Side-chain changes in a minibinder for an archaeal LysR family regulator

The starting design is a helical minibinder of 77 residues, set against a largely helical surface of a LysR family transcriptional regulator from Archaea. The target sequence may represent a single domain of that protein.

Target sequence: MKLKPKFKLWLEMDGKPIIGEGKADLLMEIYETGSLSAAARNLNISYRHAHEMVSELNERCGMEIIATEVGGASGGGTRLTKKGRKLVESYLAMKDGLENWLESQTI

Starting design: MEEEELKKAAAELKALFIEIEELFKKTKDPKTKPERKRLLRKARFLANYFIENPVTPEKAPKILQRMKRLKRKIAKQ

The predicted pose of the binder on its target:
């Protein structure tokens, strides 16, 4: 029997969860597509759920991590702010560091 | 020459991302597709983020190792 260790990582601020794998995936899809609805479809979650995730993230961070741009016929767009892109990078860098350490472990 | 080292790192990062895209397309197994998409998503973000935020020479090897790890993981799919 050969067991492979796994972990879940999330970052907190002031005791509140900010970003884990799910939110990081959503932010990366927003970054790529520029559309909250497209990001939700790509992740197989409802638009309502994606909207709640974004709203919660902005509220808990106390700043715009995700911004909505008012537009014309297409209804505007959704983008990561500079702080949002840095947040995703910070999460991914930390996760990679832990994954690399875990690879050297044996059960 | 730090500037030349940074240019080589940027070129290598781009090349690694291209290889990851090719590896993503190579297998058609629907069972591995969710994980392959997740790995490609991370690789694309990393490549694009460091176009906008050029790395320092001391950080470049670490960034390249992250991309190389992503390549290894998708290759095992």
């Amino acid at each position: 029997m050969k067991l492979k260790p796994k972990f879940k990582l999330w970052l907190e601020m002031d005791g509140k969860p900010i970003i884990g794998e799910g939110k990081a995936d959503l932010l990366m899809e927003i970054y790529e597509t520029g559309s909250l609805s497209a990001a939700a479809r790509n992740l197989n979650i409802s638009y309502r759920h994606a909207h709640e995730m974004v709203s919660e993230l902005n509220e808990r961070c106390g700043m715009e991590i995700i911004a909505t741009e008012v537009g014309g016929a297409s209804g505007g767009g959704t983008r990561l702010t500079k702080k949002g892109r840095k947040l995703v990078e910070s999460y991914l860098a930390m996760k990679d560091g832990l994954e690399n350490w875990l690879e050297s472990q044996t059960i | 020459m730090e500037e030349e080292e940074l240019k080589k790192a940027a070129a290598e990062l781009k090349a690694l991302f291209i290889e990851i895209e090719e590896l993503f397309k190579k297998t058609k197994d629907p069972k591995t597709k969710p994980e392959r998409k997740r790995l490609l998503r991370k690789a694309r973000f990393l490549a694009n983020y460091f176009i906008e935020n050029p790395v320092t020479p001391e950080k470049a090897p670490k960034i390249l190792q992250r991309m190389k790890r992503l390549k290894r993981k998708i290759a095992k799919q």

All structures and binding effects described here are predicted by computation, and none is an experimental finding.

The binder meets the target with its second and third helices. On helix 2, F45, N48, Y49 and F50 lie against the region around target Y31 and E89, while R41 and R44 pair with acidic target residues and E52 pairs with target R85. On helix 3, R66, R69, R72 and K73 follow an acidic stretch running from target E89 to E103. Every change is made in the binder, and each step is compared with the best design so far.

Step 1. The change F45E puts a carboxylate on helix 2 in place of a ring that rests against target M28, Y31, R85, V88, E89 and L92. The variant ranks far worse, and the starting design is kept. The model finds no reliable placement for the binder. The likely reason is that glutamate cannot cover this largely nonpolar patch as phenylalanine does, and burying its charge would mean giving up favorable contact with water.

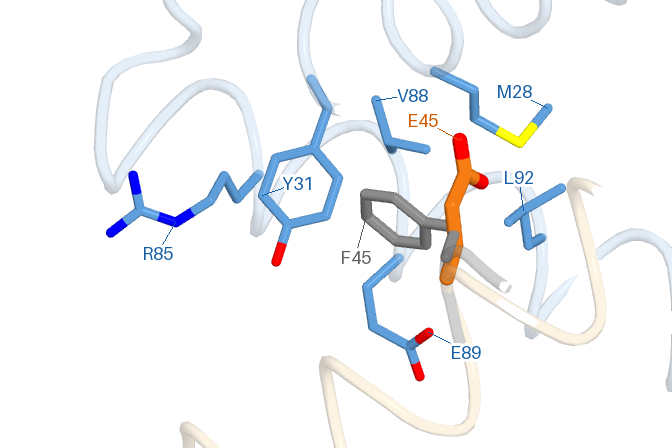
F45E laid onto the earlier design's pose, with the old side chain in gray, the new one in orange, and target M28, Y31, R85, V88, E89 and L92 in blue. Each close-up shows one of several predicted models, with close polar atoms joined by dashes; the text follows the consensus of the predictions, so the two can differ.

Step 2. F50T shortens a helix 2 residue whose ring touches target E89. The change is predicted to be neutral and is not kept. T50 has no lasting contact with the target. Elsewhere, binder K42 and R66 form salt bridges with target D96, while binder R41 loses its bridge to target D25. The contact made by F50 appears to be dispensable, or at least easily compensated.

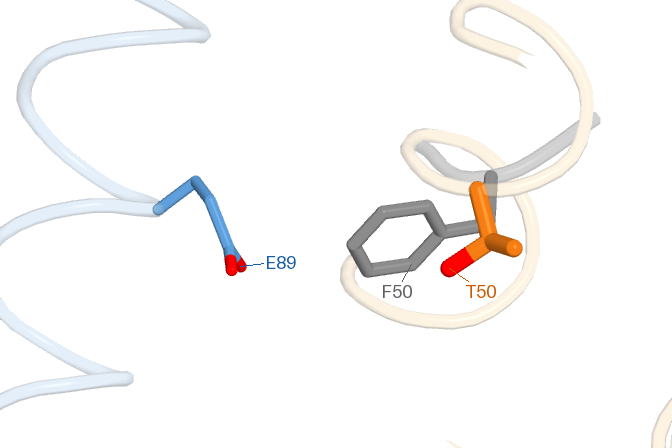
F50T beside target E89.

Step 3. R66E reverses a charge on helix 3, where the arginine forms a salt bridge with target E89 and lies against target A93 and D96. The variant ranks about level with the starting design, which stays in place. E66 makes no consistent contact, although binder L46 now touches target E89 and binder K42 pairs with target D96. The original salt bridge probably contributes little overall, as often happens when ion pairs must compete with water.

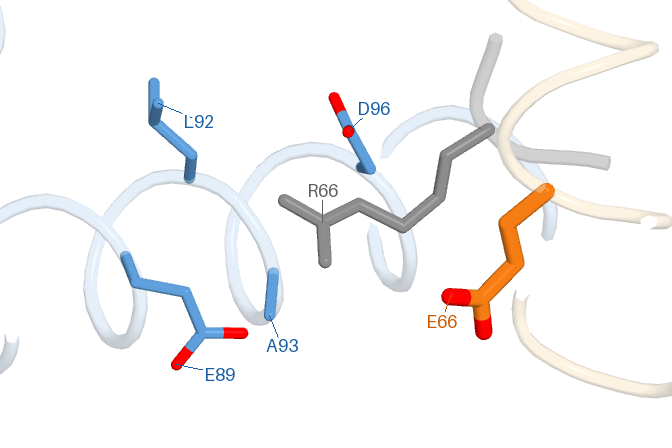
R66E with target E89, L92, A93 and D96.

Step 4. R66F+K73V replaces two basic residues of helix 3 with nonpolar ones, removing their respective salt bridges to target E89 and E99. The modelled interface deteriorates sharply, and the pair is dropped. F66 only grazes target D96, and V73 has no stable partner. Two ionic contacts thus seem to be lost with little packing in return, though the effect cannot be assigned to either change alone.

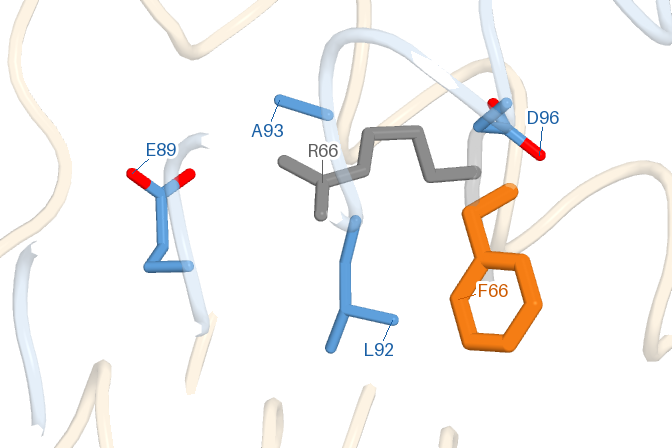
R66F with target E89, L92, A93 and D96.

Step 5. L46Y enlarges a helix 2 residue that only brushes target E89. The predicted effect is neutral, so leucine stays. Y46 reaches target L92, and binder N53 and K59 gain polar contacts with target R85 and E89, respectively. However, binder F50 leaves target E89, and binder E52 loses its salt bridge to target R85. There is room for a ring here, but the gains and losses appear to cancel.

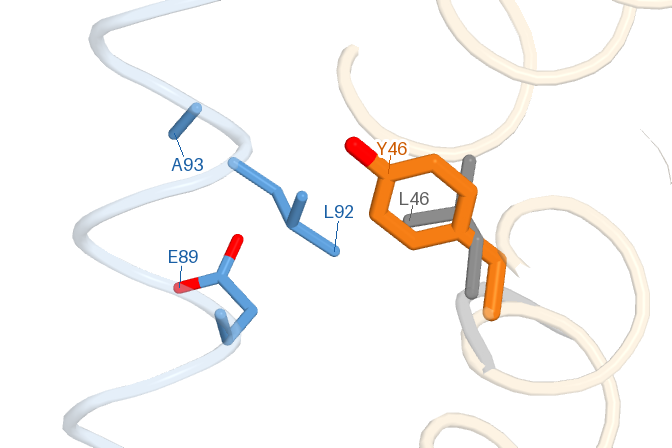
L46Y with target E89, L92 and A93.

Step 6. F45L+L46F swaps two neighbors on helix 2, one spread across the patch around target M28, V88 and L92, the other hardly touching target E89. The swap is predicted to destabilize the complex severely and is discarded. No dependable binding arrangement emerges. Since position 46 accepted a ring in step 5, suspicion falls on F45L, although it is not tested alone. An unchanged composition is no substitute for having each shape in its place.

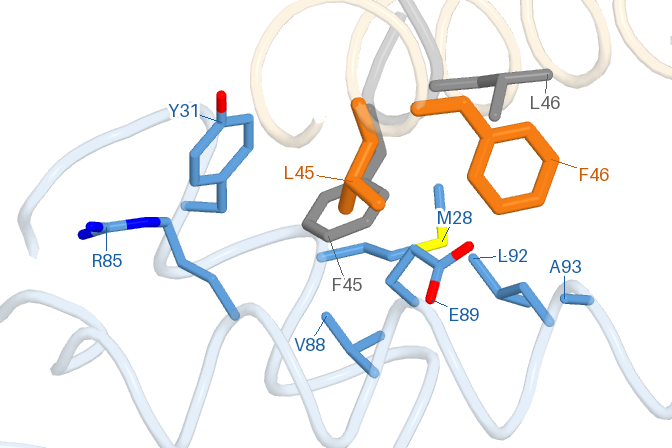
F45L+L46F with target M28, Y31, R85, V88, E89, L92 and A93.

Step 7. K73R keeps the positive charge of a helix 3 residue that pairs with target E99. The ranking is essentially unchanged, and lysine is retained. R73 forms salt bridges with target D96, E99 and E103, while binder F50 loses touch with target E89. The broad guanidinium group suits a cluster of carboxylates, but the added pairings are probably too exposed to water to bring a net gain.

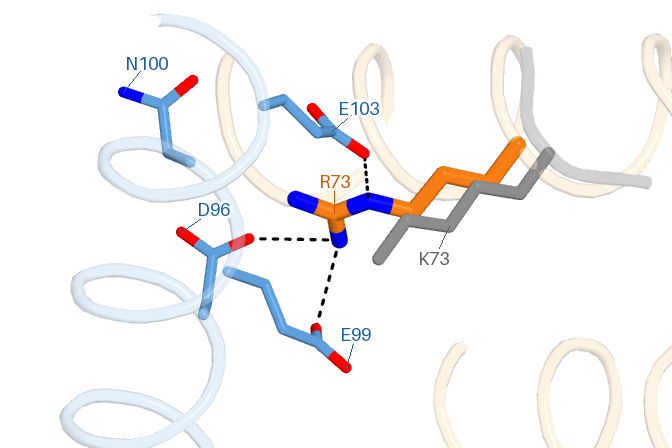
R73 replacing K73, with target D96, E99, N100 and E103.

Step 8. N48D converts an amide to a carboxylate on helix 2, where asparagine rests on target Y31. The variant scores about the same as the starting design and is set aside. D48 keeps that contact and adds a hydrogen bond to the tyrosine, and binder R38 gains a salt bridge with target D25. Aspartate is a good acceptor for a tyrosine hydroxyl, but the cost of partly shielding its charge may offset the bond.

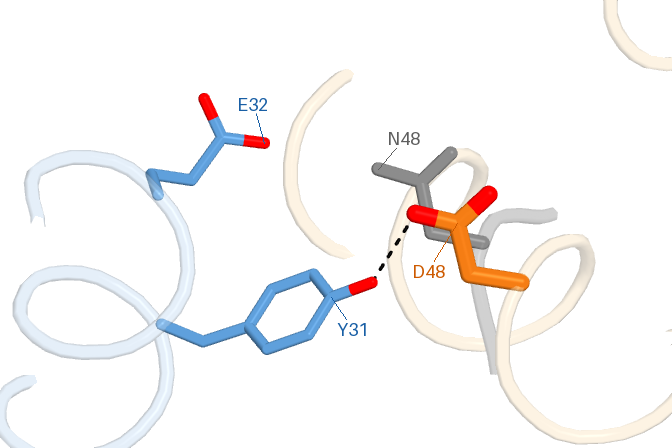
N48D with target Y31 and E32.

Step 9. F45L+R69K makes two conservative substitutions. F45 covers the patch around target M28 and L92, while R69 on helix 3 pairs with target D96 and touches target N100. This variant scores far below the starting design and is not carried forward. Once more, the model cannot place the binder with confidence. The shared change with step 6 suggests that leucine lacks the broad, flat surface needed at position 45, though R69K may also contribute.

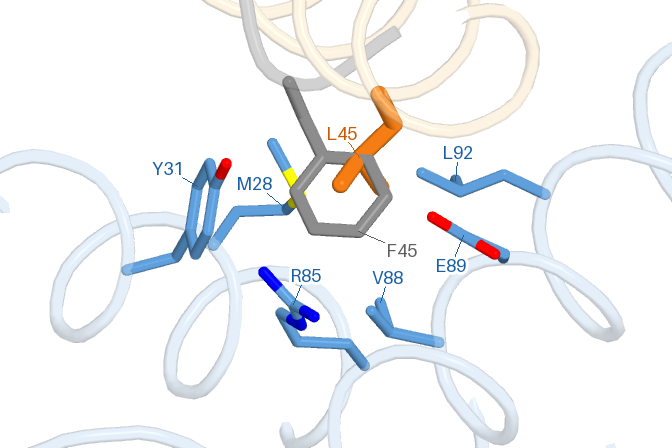
F45L with target M28, Y31, R85, V88, E89 and L92.

Step 10. R41H alters a helix 2 arginine that lies along target M28 and forms salt bridges with target D25 and E29. The change is predicted to be deleterious, so arginine stays. H41 forms a hydrogen bond with target E29 and touches target E32, but both of its original bridges are gone. Binder R38 picks up target D25, while binder R72 loses target E103. Histidine, shorter and mostly uncharged, is probably a poor match for two separated carboxylates.

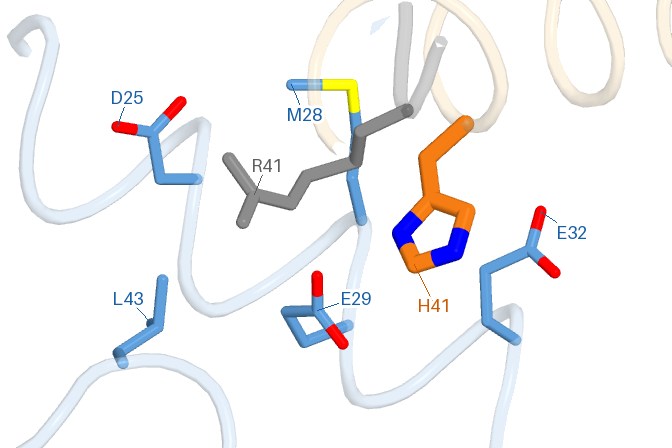
R41H with target D25, M28, E29, E32 and L43.

Step 11. F45A+R66E removes the ring from the patch around target M28, V88 and L92, and reverses the charge that pairs with target E89. The combination ranks far worse and is dropped. The binder has no well-defined position on the target. Because R66E alone was neutral in step 3, F45A is the likely cause: a methyl group would leave most of the patch uncovered.

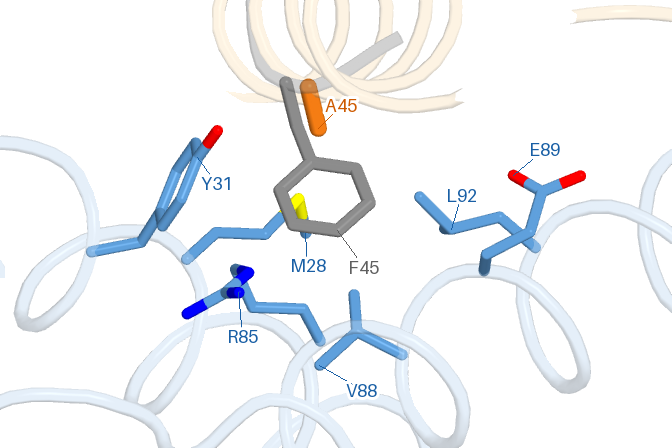
F45A laid onto the earlier design's pose, with target M28, Y31, R85, V88, E89 and L92.

Step 12. R44E reverses the charge of a helix 2 residue that lies against target E32 and forms a salt bridge with it. The variant scores below the starting design, which remains the best design so far. E44 still touches target E32, and the other contacts are unchanged. An attraction has become a likely repulsion. Unlike E66 in step 3, this glutamate stays close to its acidic neighbor, which may explain the different outcome.

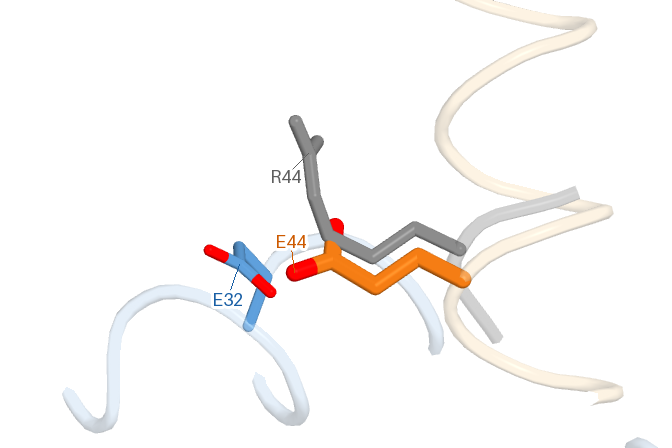
R44E beside target E32.

Step 13. R66M places a flexible, uncharged side chain where arginine pairs with target E89 and touches target A93 and D96. The modelled interface improves, and this variant becomes the best design so far. M66 lies against target L92, A93 and D96. Binder L46 also reaches target L92, and binder N53 forms hydrogen bonds with target Y31 and R85, although the F50 contact with target E89 and the E52 bridge to target R85 are lost. Covering the nonpolar surface of target L92 and A93 seems to be worth more than the original salt bridge.

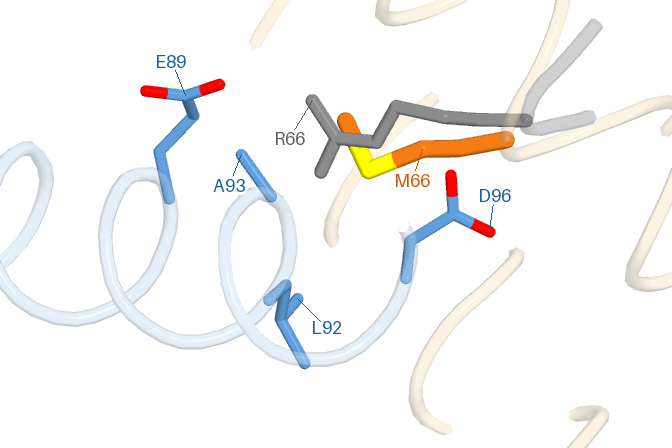
R66M with target E89, L92, A93 and D96.

Step 14. K59Q+M66F changes two helix 3 residues of the R66M design, in which K59 pairs with target E89 and M66 covers target L92, A93 and D96. Together they are predicted to be neutral, and neither is kept. Q59 makes no regular contact, while F66 touches the same residues as methionine. Binder F45 gains target L80, but binder R41 loses target D25 and M28. A ring can therefore fit at position 66, which hints that the result of step 4 owed something to K73V.

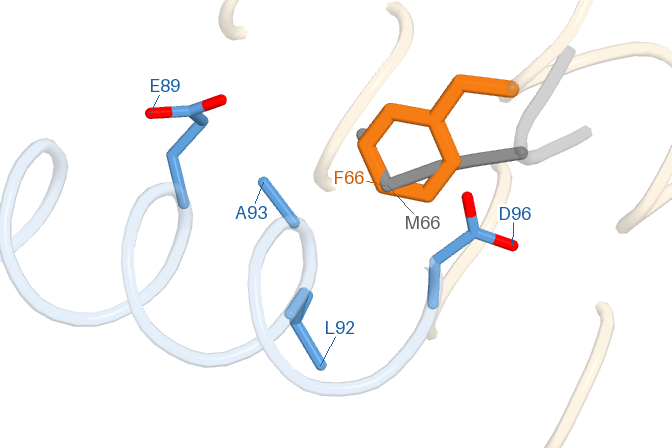
M66F with target E89, L92, A93 and D96.

Step 15. K42G+N48D makes two changes on helix 2. K42 touches target M28 and L92 and sits near the like charge of target K95, while N48 rests on target Y31. The pair is predicted to stabilize the complex and joins R66M in the best design so far. G42 has only marginal contact with target M28 and L92, and D48 forms a hydrogen bond with target Y31, which binder E52 no longer does. Binder F45 trades target E89 for L80, and binder F24 and R41 replace R44 in packing against target E32. N48D alone was neutral in the starting design, so relief of repulsion or crowding at position 42 is a plausible cause, but K42G is not tested separately.

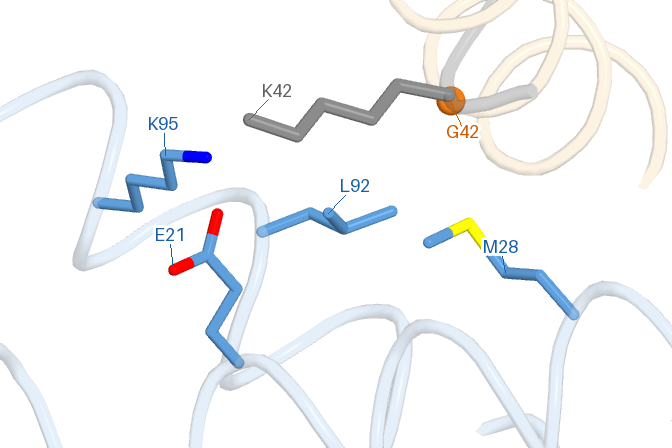
K42G with target E21, M28, L92 and K95.

Step 16. Y49L+F50M replaces two rings on helix 2. Y49 lies across target R85, K86 and E89, and F50 again touches target E89. The modelled interface deteriorates greatly, so both rings stay. L49 keeps target R85 and E89 but loses K86, and M50 makes no persistent contact. A ring can pack against the long stems of charged side chains, and leucine offers less surface for this. The neutral F50T in step 2 points toward Y49L, though that test used an earlier design.

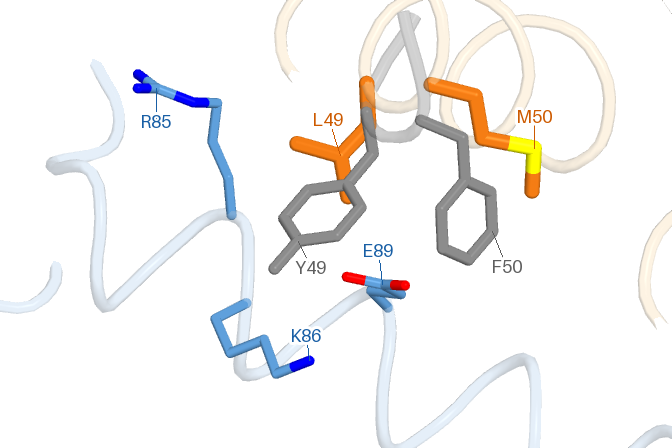
Y49L+F50M with target R85, K86 and E89.

Step 17. K62S+K71R alters two helix 3 residues that have no regular contact with the target. The variant ranks alongside the best design so far and is not adopted. Neither S62 nor R71 engages the target, and the other contacts are undisturbed. This is consistent with both positions lying outside the interface.

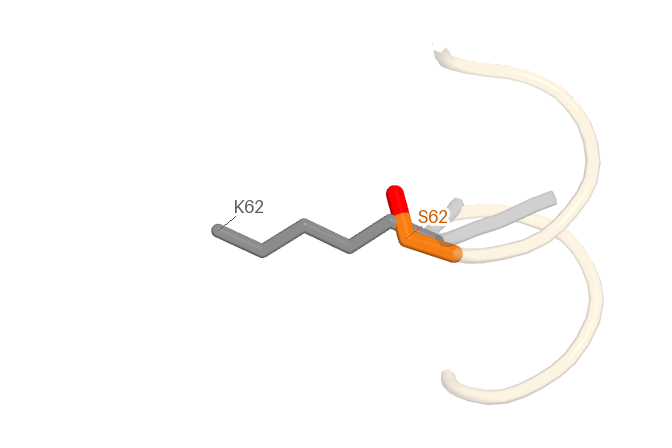
K62S, with no target residue close enough to be drawn.

Step 18. L46F+R69Q enlarges the leucine that now lies against target E89 and L92, and removes the charge from the arginine that pairs with target D96 and touches N100. The pair is predicted to be strongly deleterious and is discarded. F46 extends its contacts to target A93, while Q69 keeps target N100 but loses the salt bridge. Binder F45 also shifts from target L80 back to E89. Given the earlier tolerance of L46Y, the lost charge is a reasonable suspect, but the ring may fit less well in this design.

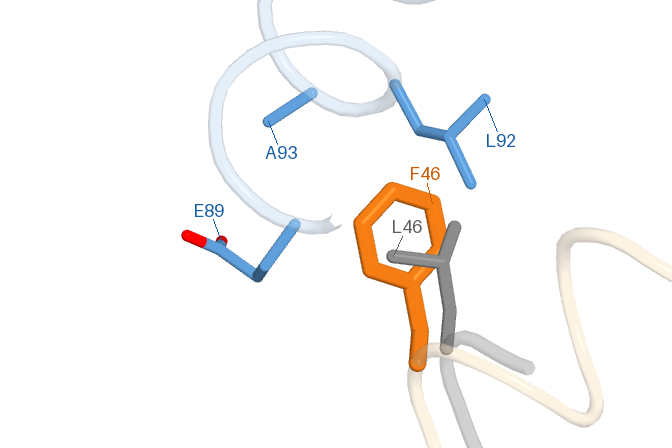
L46F with target E89, L92 and A93.

Step 19. E58Q+Q65S changes two polar helix 3 residues, neither of which has a stable partner on the target. The predicted effect is neutral, and the best design so far is retained. Q58 and S65 likewise make no lasting contact, so the interface probably has little dependence on these side chains.

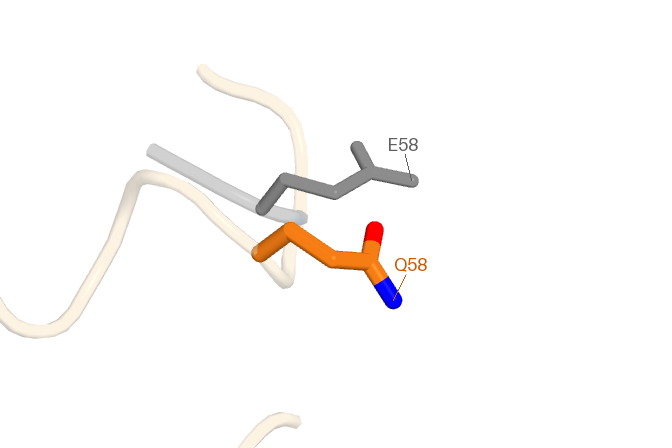
E58Q, with no target residue near enough to be shown.

The best design overall is that of step 15, carrying K42G+N48D+R66M. It ranks far better than the starting design, and its interface is predicted with confidence.

Final design: MEEEELKKAAAELKALFIEIEELFKKTKDPKTKPERKRLLRGARFLADYFIENPVTPEKAPKILQMMKRLKRKIAKQ

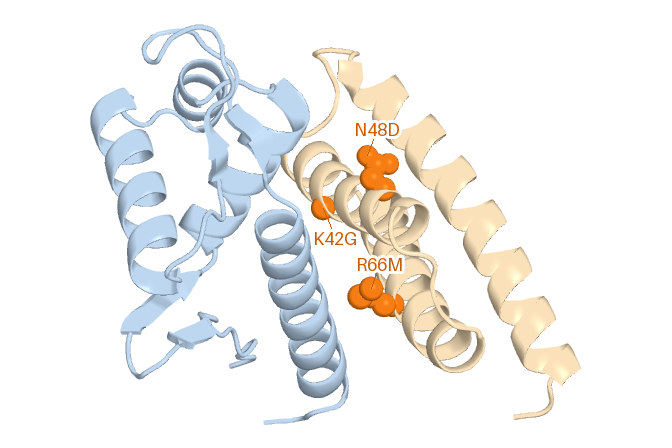
The whole final complex, with the target in pale blue, the binder in pale orange, and the side chains that differ from the start as orange spheres.

For this target, the predictions favor an aromatic anchor with basic residues on either side. Binder F45 is that anchor, covering target M28, Y31, L80, R85, V88 and L92, and every variant with glutamate, leucine or alanine there ranks far worse. Y49 is also best left aromatic against target R85, K86 and E89, although the evidence comes from a paired change. Position 66 favors a nonpolar side chain such as methionine beside target A93, and leucine suffices at position 46 against target L92. Glycine at 42, which leaves no positive side chain there to face target K95, is favored together with aspartate at 48, which accepts a hydrogen bond from target Y31.

Around this core, the predictions favor a long, positive side chain at binder position 41 for target D25 and E29. Less directly, they support keeping R69 for target D96 and lysine or arginine at 73 for target E99. They argue against shrinking the anchor, putting histidine at 41, or placing an acid at 44 next to target E32. Extra salt bridges bring no assured predicted gain, and neither do the changes tried at positions 58, 62, 65 and 71, which have no lasting contact with the target.